Designing a nanobody against the immunity protein Imm1

How does a protein grip a surface where small, greasy side chains lie among charged ones? Covering nonpolar atoms releases water, but every polar group covered along with them needs a new partner. That is the problem posed by this site on the immunity protein Imm1 from Micromonosporaceae, where an alanine-rich acidic loop, a short helix and a strand bearing isoleucine and arginine come together. Every structure and outcome here is a computed prediction, and none comes from an experiment.

The target, possibly one domain of the full protein, is: MTLWLCDYHGHPYALSDPEEAGRRFDEQVRAVMPHGGRGQTLTVGPAGQPVLRVDVDIDADRAAVRWLPDNSYATTPEAADTGITVYESADVGLVEIPTALVGLDTATARGLVMEYVATAQRPAGVSWIRQA

The starting binder, a nanobody of 118 residues, is: EVQLQASGGGLVQPGGSLRLSCAASGILSDFNHVSWYRQAPGKQREVVATILNDGTTLYQDSVEGRFTISRDMAKNTVYLQMNSLKPEDTAVYFCNAFREKGDRRHYWGQGTQVTVSS

Computed backbone of the complex, before any changes:
């Protein structure tokens, strides 16, 4: 099954393997959003079916990774000291991601994207929290 | 300065209950969120439960349905009610609060030991 990374416009980029996912992630997180910053939302999943949501700001070196099927968030042992503002989509615009949910650095978020592309399953190398 | 005082740990049998408390010397509404972490011997510290300033609660998969995070704003205290305890819940539990207003710092309580064994 082909997996796609979609940017804030919904523009899809086909991902043939985890290494291409990493390369595409690296290219996309450097893009400047309409608000002038680089905080942005990306999704990964089958065509038209986003599964993994990444809210990332490379300037802050912070990210939130959400597993959309159950709205769980990846966590790390370290507590984050800043939230981020991301351009979610042309329809929604700017969204603030609370500090409690943005605990990953960009390298970790990149790794979770690559693991998802490799396995098609929720990444197992981190803990997850969700609203009951 | 703000201090967090965690208490309520102890030894309990499987299936038992404990309530942990984290009392803050400051005003809870100044914090963006309060979280309970735990660390078992030889493992990394992990988030167990979080309560956001707006009252939203989030739980790790392994404790969802068994643990409840709550707060009493008048007492500036956050609680973790732990029911149906299992041996794998054995850990030192820590509270953490992030003070977004002002100094933008995390404050950590001292750990409290929870031991679940038959």
């Amino acid at each position: 099954m082909t997996l796609w990374l979609c940017d804030y416009h919904g523009h899809p980029y086909a991902l043939s393997d985890p290494e291409e996912a990493g390369r595409r992630f690296d290219e996309q997180v450097r893009a400047v959003m309409p608000h002038g910053g680089r905080g942005q939302t990306l999704t990964v999943g089958p065509a038209g079916q986003p599964v993994l949501r990444v809210d990332v700001d490379i300037d802050a070196d912070r990210a939130a990774v959400r597993w959309l099927p159950d709205n769980s968030y990846a966590t790390t042992p370290e507590a984050a000291d800043t939230g981020i503002t991301v351009y979610e989509s042309a329809d929604v615009g700017l969204v603030e991601i609370p500090t409690a949910l943005v605990g990953l650095d960009t390298a970790t978020a990149r790794g979770l994207v690559m693991e998802y592309v490799a396995t098609a399953q929720r990444p197992a190398g981190v803990s997850w929290i969700r609203q009951a | 300065e703000v201090q967090l005082q965690a208490s309520g740990g102890g030894l309990v049998q499987p299936g038992g209950s404990l309530r942990l408390s984290c009392a803050a010397s400051g005003i809870l509404s100044d914090f963006n969120h309060v979280s309970w972490y735990r660390q078992a011997p030889g493992k990394q510290r992990e988030v167990v439960a979080t309560i956001l300033n707006d009252g939203t609660t989030l739980y790790q998969d392994s404790v969802e349905g068994r643990f409840t995070i709550s707060r009493d704003m008048a007492k500036n205290t956050v609680y973790l009610q732990m029911n149906s305890l299992k041996p794998e819940d054995t850990a030192v539990y820590f509270c953490n609060a992030f003070r977004e207003k002002g100094d933008r710092r995390h404050y950590w309580g001292q750990g409290t030991q929870v031991t679940v064994s038959s």

Residues are numbered sequentially along each chain, without an antibody numbering scheme. Mutations are always in the binder, and each design is built on the best design so far and compared with it.

1. In CDR3, the binder's R104 makes a hydrogen bond to the target's T82. What does R104→Y do? The design ranks far worse, and the model cannot place it on the target with confidence. Tyrosine can also donate a hydrogen bond, but it is stiffer and uncharged, so arginine's reach or its positive charge probably matters beside this acidic loop. The starting design stays.

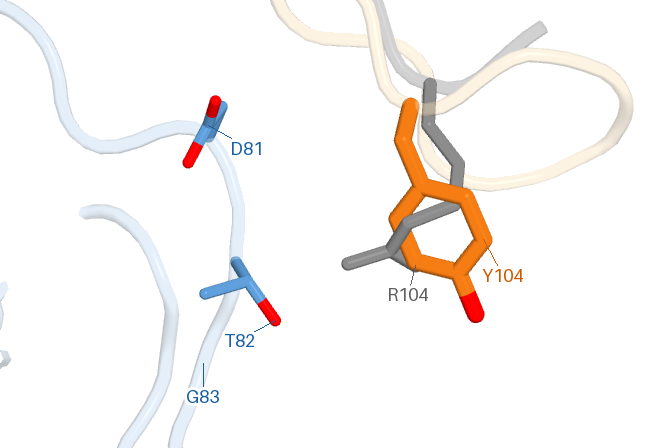
R104→Y is shown near the target's D81, T82 and G83, with the old side chain gray, the new one orange and target residues blue. Only one of the repeated predictions is pictured each time, with dashes for its possible hydrogen bonds; the text counts only contacts that most of the models share.

2. What about T50→M + L58→E + H106→L? The binder's T50 grazes the target's A100 and I129, L58 rests on I129, R130 and Q131, and H106 lies along A79 to D81, hydrogen-bonding to the backbone of A80. This combination is much less likely to bind, by the model, and yields no reliable pose. Glutamate would put a charge against I129, and leucine has no side-chain group to bond with A80. Either could be costly, but the mutations cannot be judged separately.

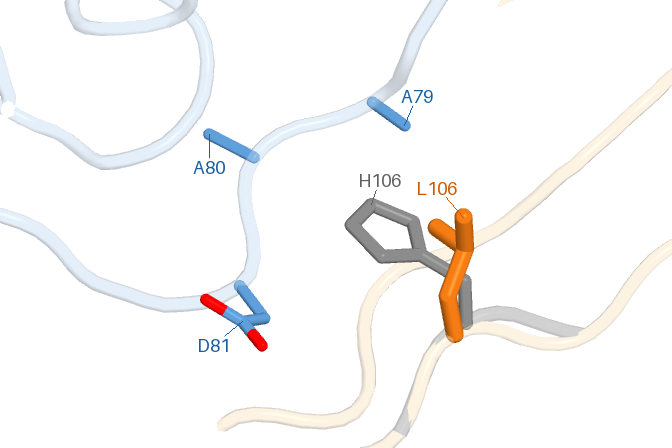
H106→L is laid onto the earlier design's pose beside the target's A79, A80 and D81.

3. H33, in CDR1, sits against the target's helix at T99 and A100, while T57, in CDR2, only brushes R130 to A132. How does H33→Y + T57→L compare? It ranks better and becomes the best design so far. Y33 keeps the helix contacts and adds a hydrogen bond to the target's A80 backbone, while L57 remains peripheral. The binder's Y37 and W108 now settle against A79, although H106 stops packing on A80. The longer tyrosine, bridging helix and loop, is the likelier source of the gain, but it is not tested alone.

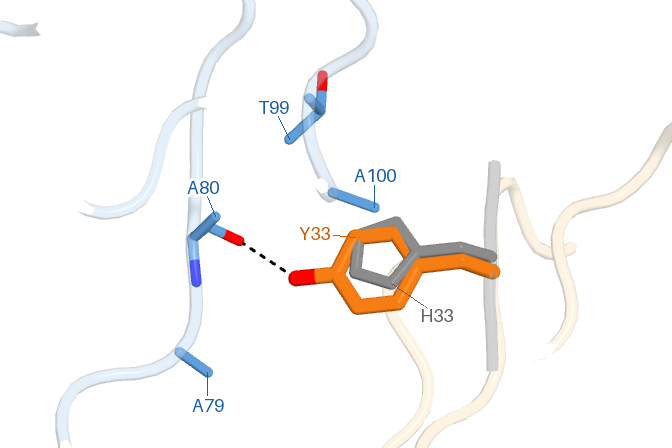
H33→Y is shown with the target's A79, A80, T99 and A100.

4. With those mutations in place, how does L58→Y + N96→W + R104→S fare? L58 covers the target's I129 to Q131, N96 has only a glancing contact with A79, and R104 bonds to T82 and the backbone of D81. The changes are computed to be strongly unfavorable, leaving no trustworthy model of the complex. Serine is probably too short to replace arginine's bonds, and tryptophan may crowd the loop, though the blame cannot be assigned.

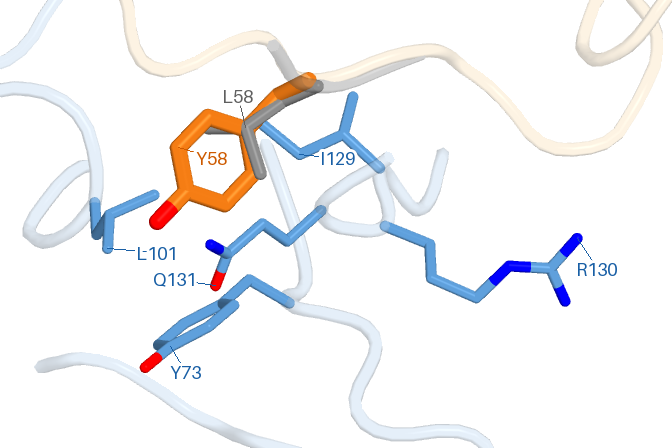
L58→Y is shown among the target's Y73, L101, I129, R130 and Q131.

5. Take L58 again, on the target's I129 to Q131, along with the binder's E100, which just reaches T99. What follows from L58→F + E100→V? The design ranks worse and is set aside. F58 extends to the target's Y73 and L101, and L57 gains a backbone hydrogen bond with A132. However, V100 makes no steady contact, the binder's E64 leaves A132, and R104 loses its bonds to D81 and T82. The losses around CDR3 may outweigh the wider packing.

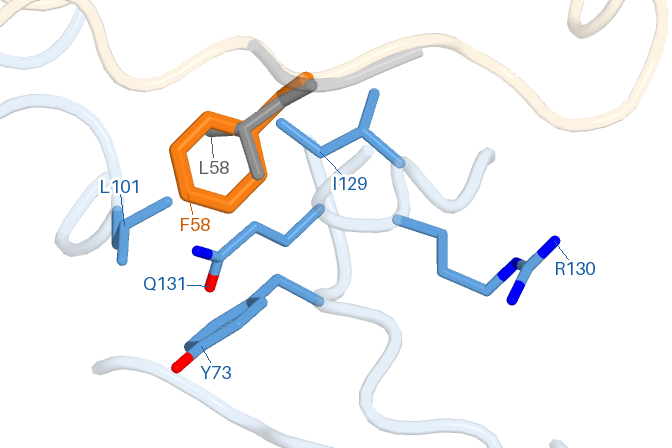
L58→F is shown with the target's Y73, L101, I129, R130 and Q131.

6. How does CDR2 respond to L52→I + L58→T + Y59→N? L52 lightly touches the target's A100, L58 lies over I129 to Q131, and Y59 pairs backbone to backbone with R130 while packing on A132. The trio is predicted to destabilize the complex severely, and no dependable pose emerges. Threonine and asparagine are smaller and more polar than the residues they replace, so together they plausibly leave the target's strand poorly covered.

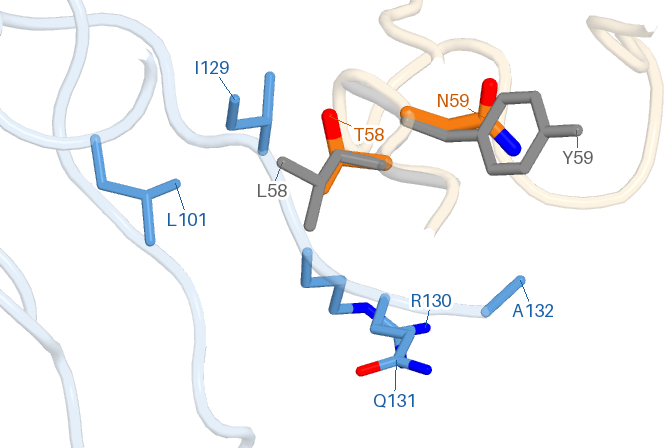
L58→T + Y59→N is overlaid on the earlier pose near the target's L101 and I129 to A132.

7. The ring of the binder's F98 lies against the target's D81 and T99. What happens when F98→G removes it? The design is less likely to bind, by the model. G98 has no steady contact, and the losses spread: Y33 gives up its bond to the target's A80, Y37 leaves A79, and D61 loses a backbone bond with W128. New contacts from V47 to I129 and from E100 to the T99 backbone do not compensate. This single mutation suggests that F98 both fills the space between loop and helix and steadies its neighbors.

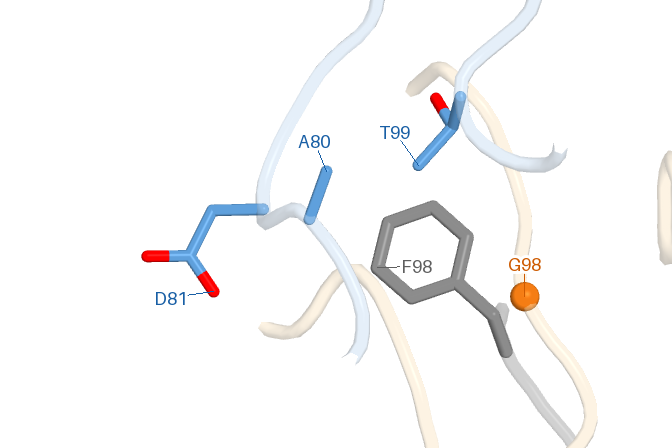
F98→G is shown beside the target's A80, D81 and T99.

8. What is the effect of Y59→D + R104→H + H106→I? Y59 meets the target's R130 and A132, R104 bonds to D81 and T82, and H106 packs on A79 and bonds to the A80 backbone. The result ranks far worse, with no convincing placement on the target. Isoleucine cannot supply the side-chain bond to A80, histidine lacks arginine's reach, and aspartate offers little surface to A132. Any of these could contribute.

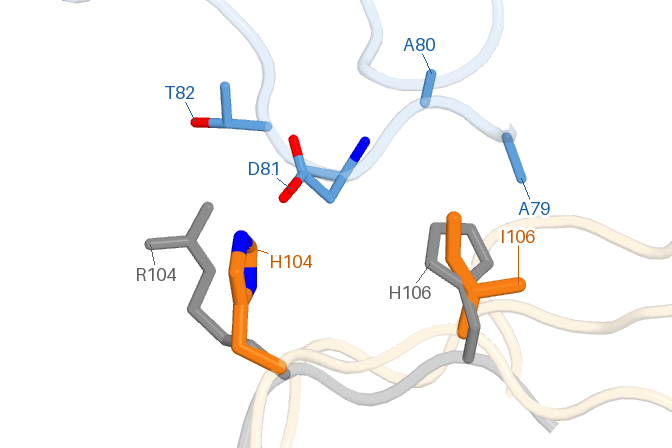
R104→H + H106→I is laid onto the earlier pose along the target's A79 to T82.

9. Y33 links the target's A80 to T99 and A100, T56 rests on Q131, and F98 on D81 and T99. Where does Y33→K + T56→G + F98→N leave the design? It is far less likely to bind, by the model, which finds no clear pose. Both aromatic rings facing T99 disappear at once, and flexible lysine and small asparagine probably cannot provide the same packing. The part played by G56 is unknown.

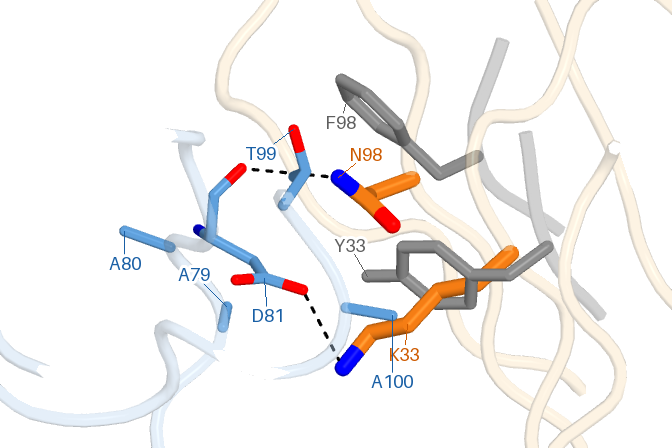
Y33→K + F98→N is shown with the target's A79 to D81, T99 and A100.

10. The binder's H106 packs on the target's A79 and hydrogen-bonds to the backbone of A80. What does H106→N change? The mutation is computed to be favorable, and this is now the best design so far. N106 makes the same contacts, so they do not explain the gain. Asparagine's amide can place a hydrogen-bond donor much as histidine does, and its smaller size may simply fit the loop more easily.

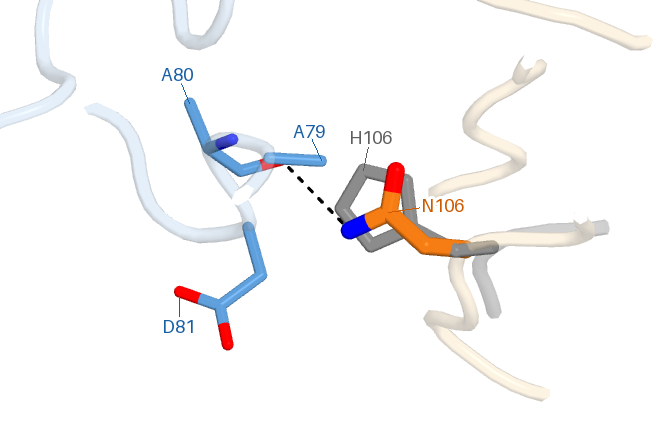
H106→N is shown beside the target's A79, A80 and D81.

11. How does L57→W + Y59→P + F98→H perform? L57 skims the target's R130 to A132, Y59 pairs with the R130 backbone and touches A132, and F98 lies on D81 and T99. The set is predicted to destabilize the complex greatly, and its position on the target becomes uncertain. Proline has no backbone NH and restricts the chain, so it may upset the pairing with R130. The bulk of W57 and the polarity of H98 are also suspects.

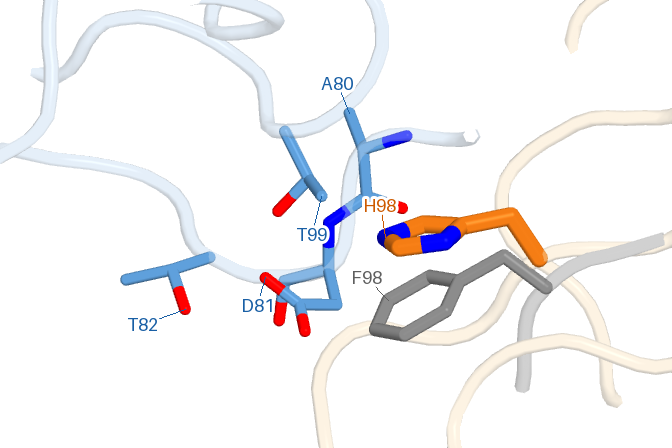
F98→H is overlaid on the earlier pose with the target's A80, D81, T82 and T99.

12. L52 is at the fringe of the target's A100, F98 packs on D81 and T99, and N106 holds A79 and A80. What comes of L52→F + F98→Y + N106→R? This design ranks far worse and has no credible pose. Every replacement is larger, so crowding is a reasonable guess. Arginine might seem suited to an acidic loop, but the partner at binder position 106 is a nearby backbone, which it may overshoot.

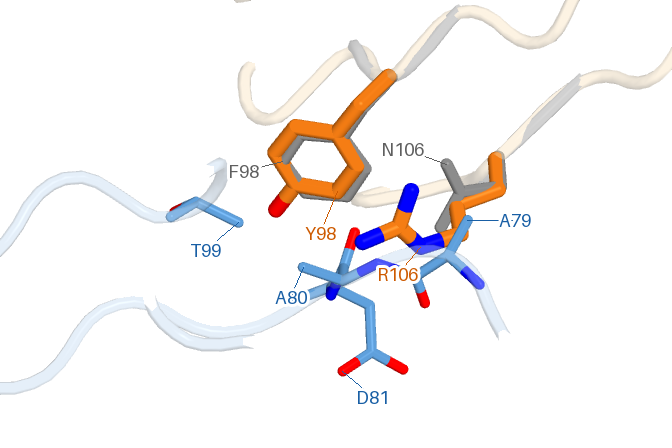
F98→Y + N106→R is laid onto the earlier pose near the target's A79 to D81 and T99.

13. And F98→N + R104→G + N106→K, all in CDR3? F98 rests on the target's D81 and T99, R104 now only grazes D81 to G83, and N106 packs on A79 and bonds to A80. The changes are computed to be highly unfavorable. N98 still touches T99 and bonds to the D81 backbone, G104 scarcely reaches D81, and K106 bonds to the backbone of A79 in place of A80. New hydrogen bonds apparently do not make up for the loss of close packing.

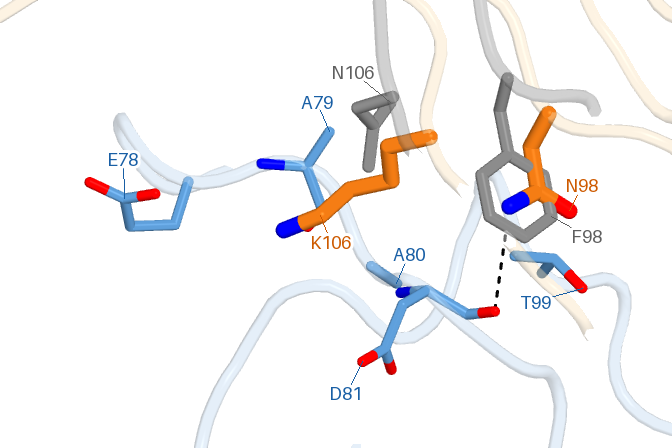
F98→N + N106→K is shown with the target's E78 to D81 and T99.

14. L58 still lies across the target's I129, R130 and Q131. What does L58→F do alone? The design ranks about the same, so leucine stays. F58 again reaches the target's Y73 and L101, L57 pairs with the A132 backbone, and the binder's R45 packs on P77, while E64 leaves A132. More contact evidently need not improve the prediction. This also points to E100→V as the liability in design 5, although that design still had H106.

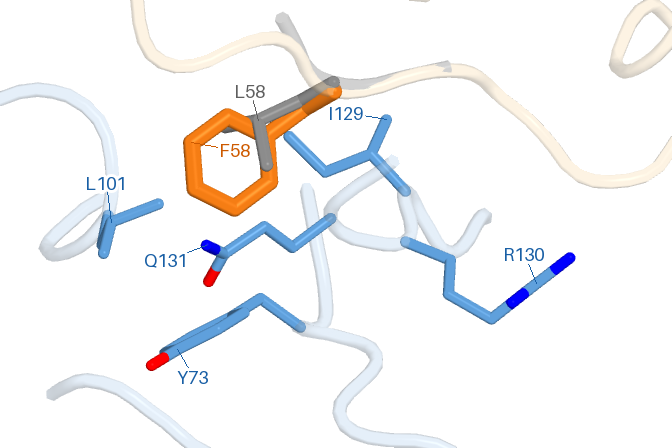
L58→F is shown among the target's Y73, L101, I129, R130 and Q131.

15. Y33 packs on the target's T99 and A100 and bonds to the A80 backbone. What does the larger ring of Y33→W bring? The mutation is predicted to destabilize the complex sharply, and the model no longer settles on a pose. Tryptophan is wider and lacks the hydroxyl at tyrosine's tip, so it probably fits poorly between helix and loop and misses A80.

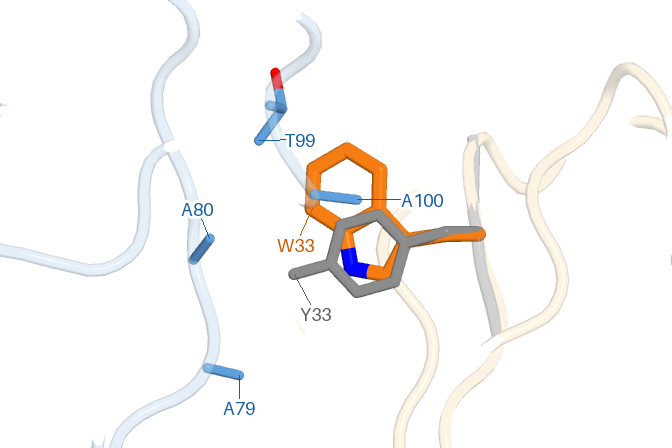
Y33→W is overlaid on the earlier pose beside the target's A79, A80, T99 and A100.

16. With F98 on the target's D81 and T99, and N106 on A79 and A80, how does F98→P + N106→Q compare? It ranks far worse. P98 packs on A80 and D81 but loses T99, and Q106 keeps touching A79 while shifting its hydrogen bond to that residue's backbone. The binder's W108 leaves A79, and its R104 comes close to the target's like-charged R62. Proline and the longer amide may together push CDR3 out of register.

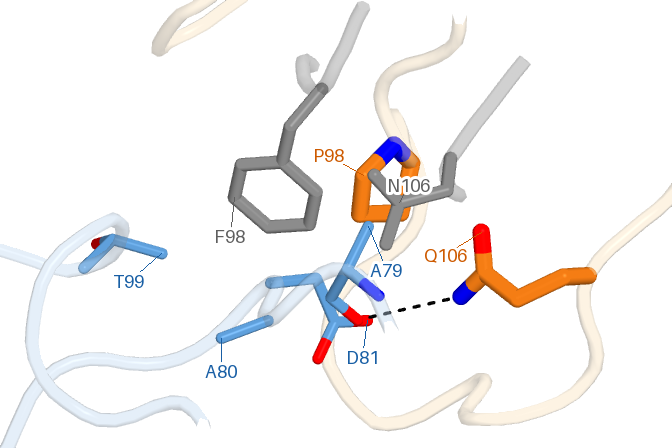
F98→P + N106→Q is shown with the target's A79 to D81 and T99.

17. L28 and N32, in CDR1, make no steady contact with the target, and E100 barely reaches its T99. What does L28→F + N32→D + E100→D do? The design is more likely to bind, by the model, and is kept. F28 and D100 have no steady target contact, and D32 only brushes T99 and A100. The contacts do not account for the improvement. The binder's loops may be better shaped, but no single mutation can take the credit.

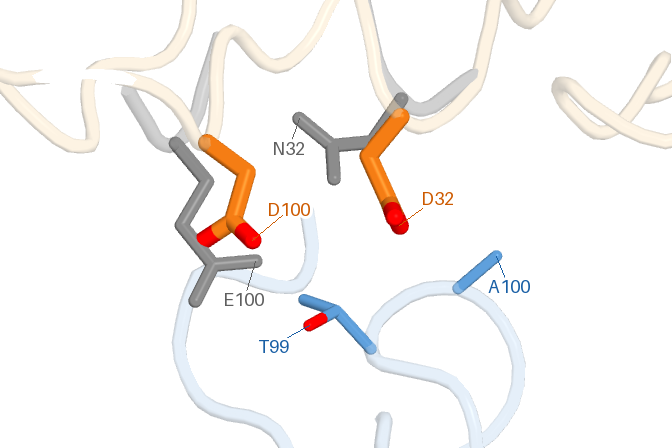
N32→D + E100→D is shown near the target's T99 and A100.

Design 17 is the best overall. It ranks far better than the start, has a confidently predicted interface, and carries L28→F + N32→D + H33→Y + T57→L + E100→D + H106→N.

Its sequence is: EVQLQASGGGLVQPGGSLRLSCAASGIFSDFDYVSWYRQAPGKQREVVATILNDGTLLYQDSVEGRFTISRDMAKNTVYLQMNSLKPEDTAVYFCNAFRDKGDRRNYWGQGTQVTVSS

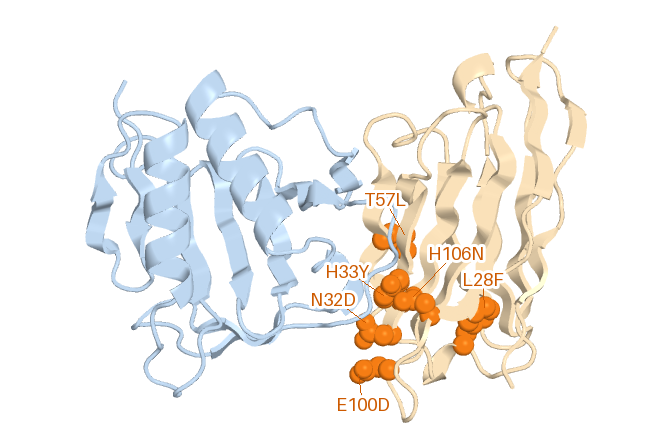
The whole final complex is shown with the target pale blue, the binder pale orange and the side chains that differ from the start as orange spheres.

What, then, does this target want? At its loop and helix, the predictions favor closely fitted binder side chains: tyrosine at 33 to span A80, T99 and A100, phenylalanine at 98 against D81 and T99, and a compact hydrogen-bond donor at 106, preferably asparagine, for the A80 backbone. Arginine at 104 is favored beside D81. The binder's framework completes this patch, with Y37 and W108 on the target's A79, and Q44 and R45 at P77.

Along the target's strand, the predictions favor a hydrophobic residue at binder position 58, where leucine and phenylalanine do about equally well, and support keeping Y59 paired with the R130 backbone. The binder's V47 covers T75 and I129, and its D61 forms salt bridges with R122 and R130 despite lying near the target's D70, though neither position is varied here.

The clearest things to avoid in the binder, each tested alone, are tryptophan at 33, glycine at 98 and tyrosine at 104. Polar residues at 58 and long or purely hydrophobic ones at 106 also fare badly, but only in combination with other mutations. Overall, the predictions favor snug packing and well-placed bonds to the target's backbone over added bulk.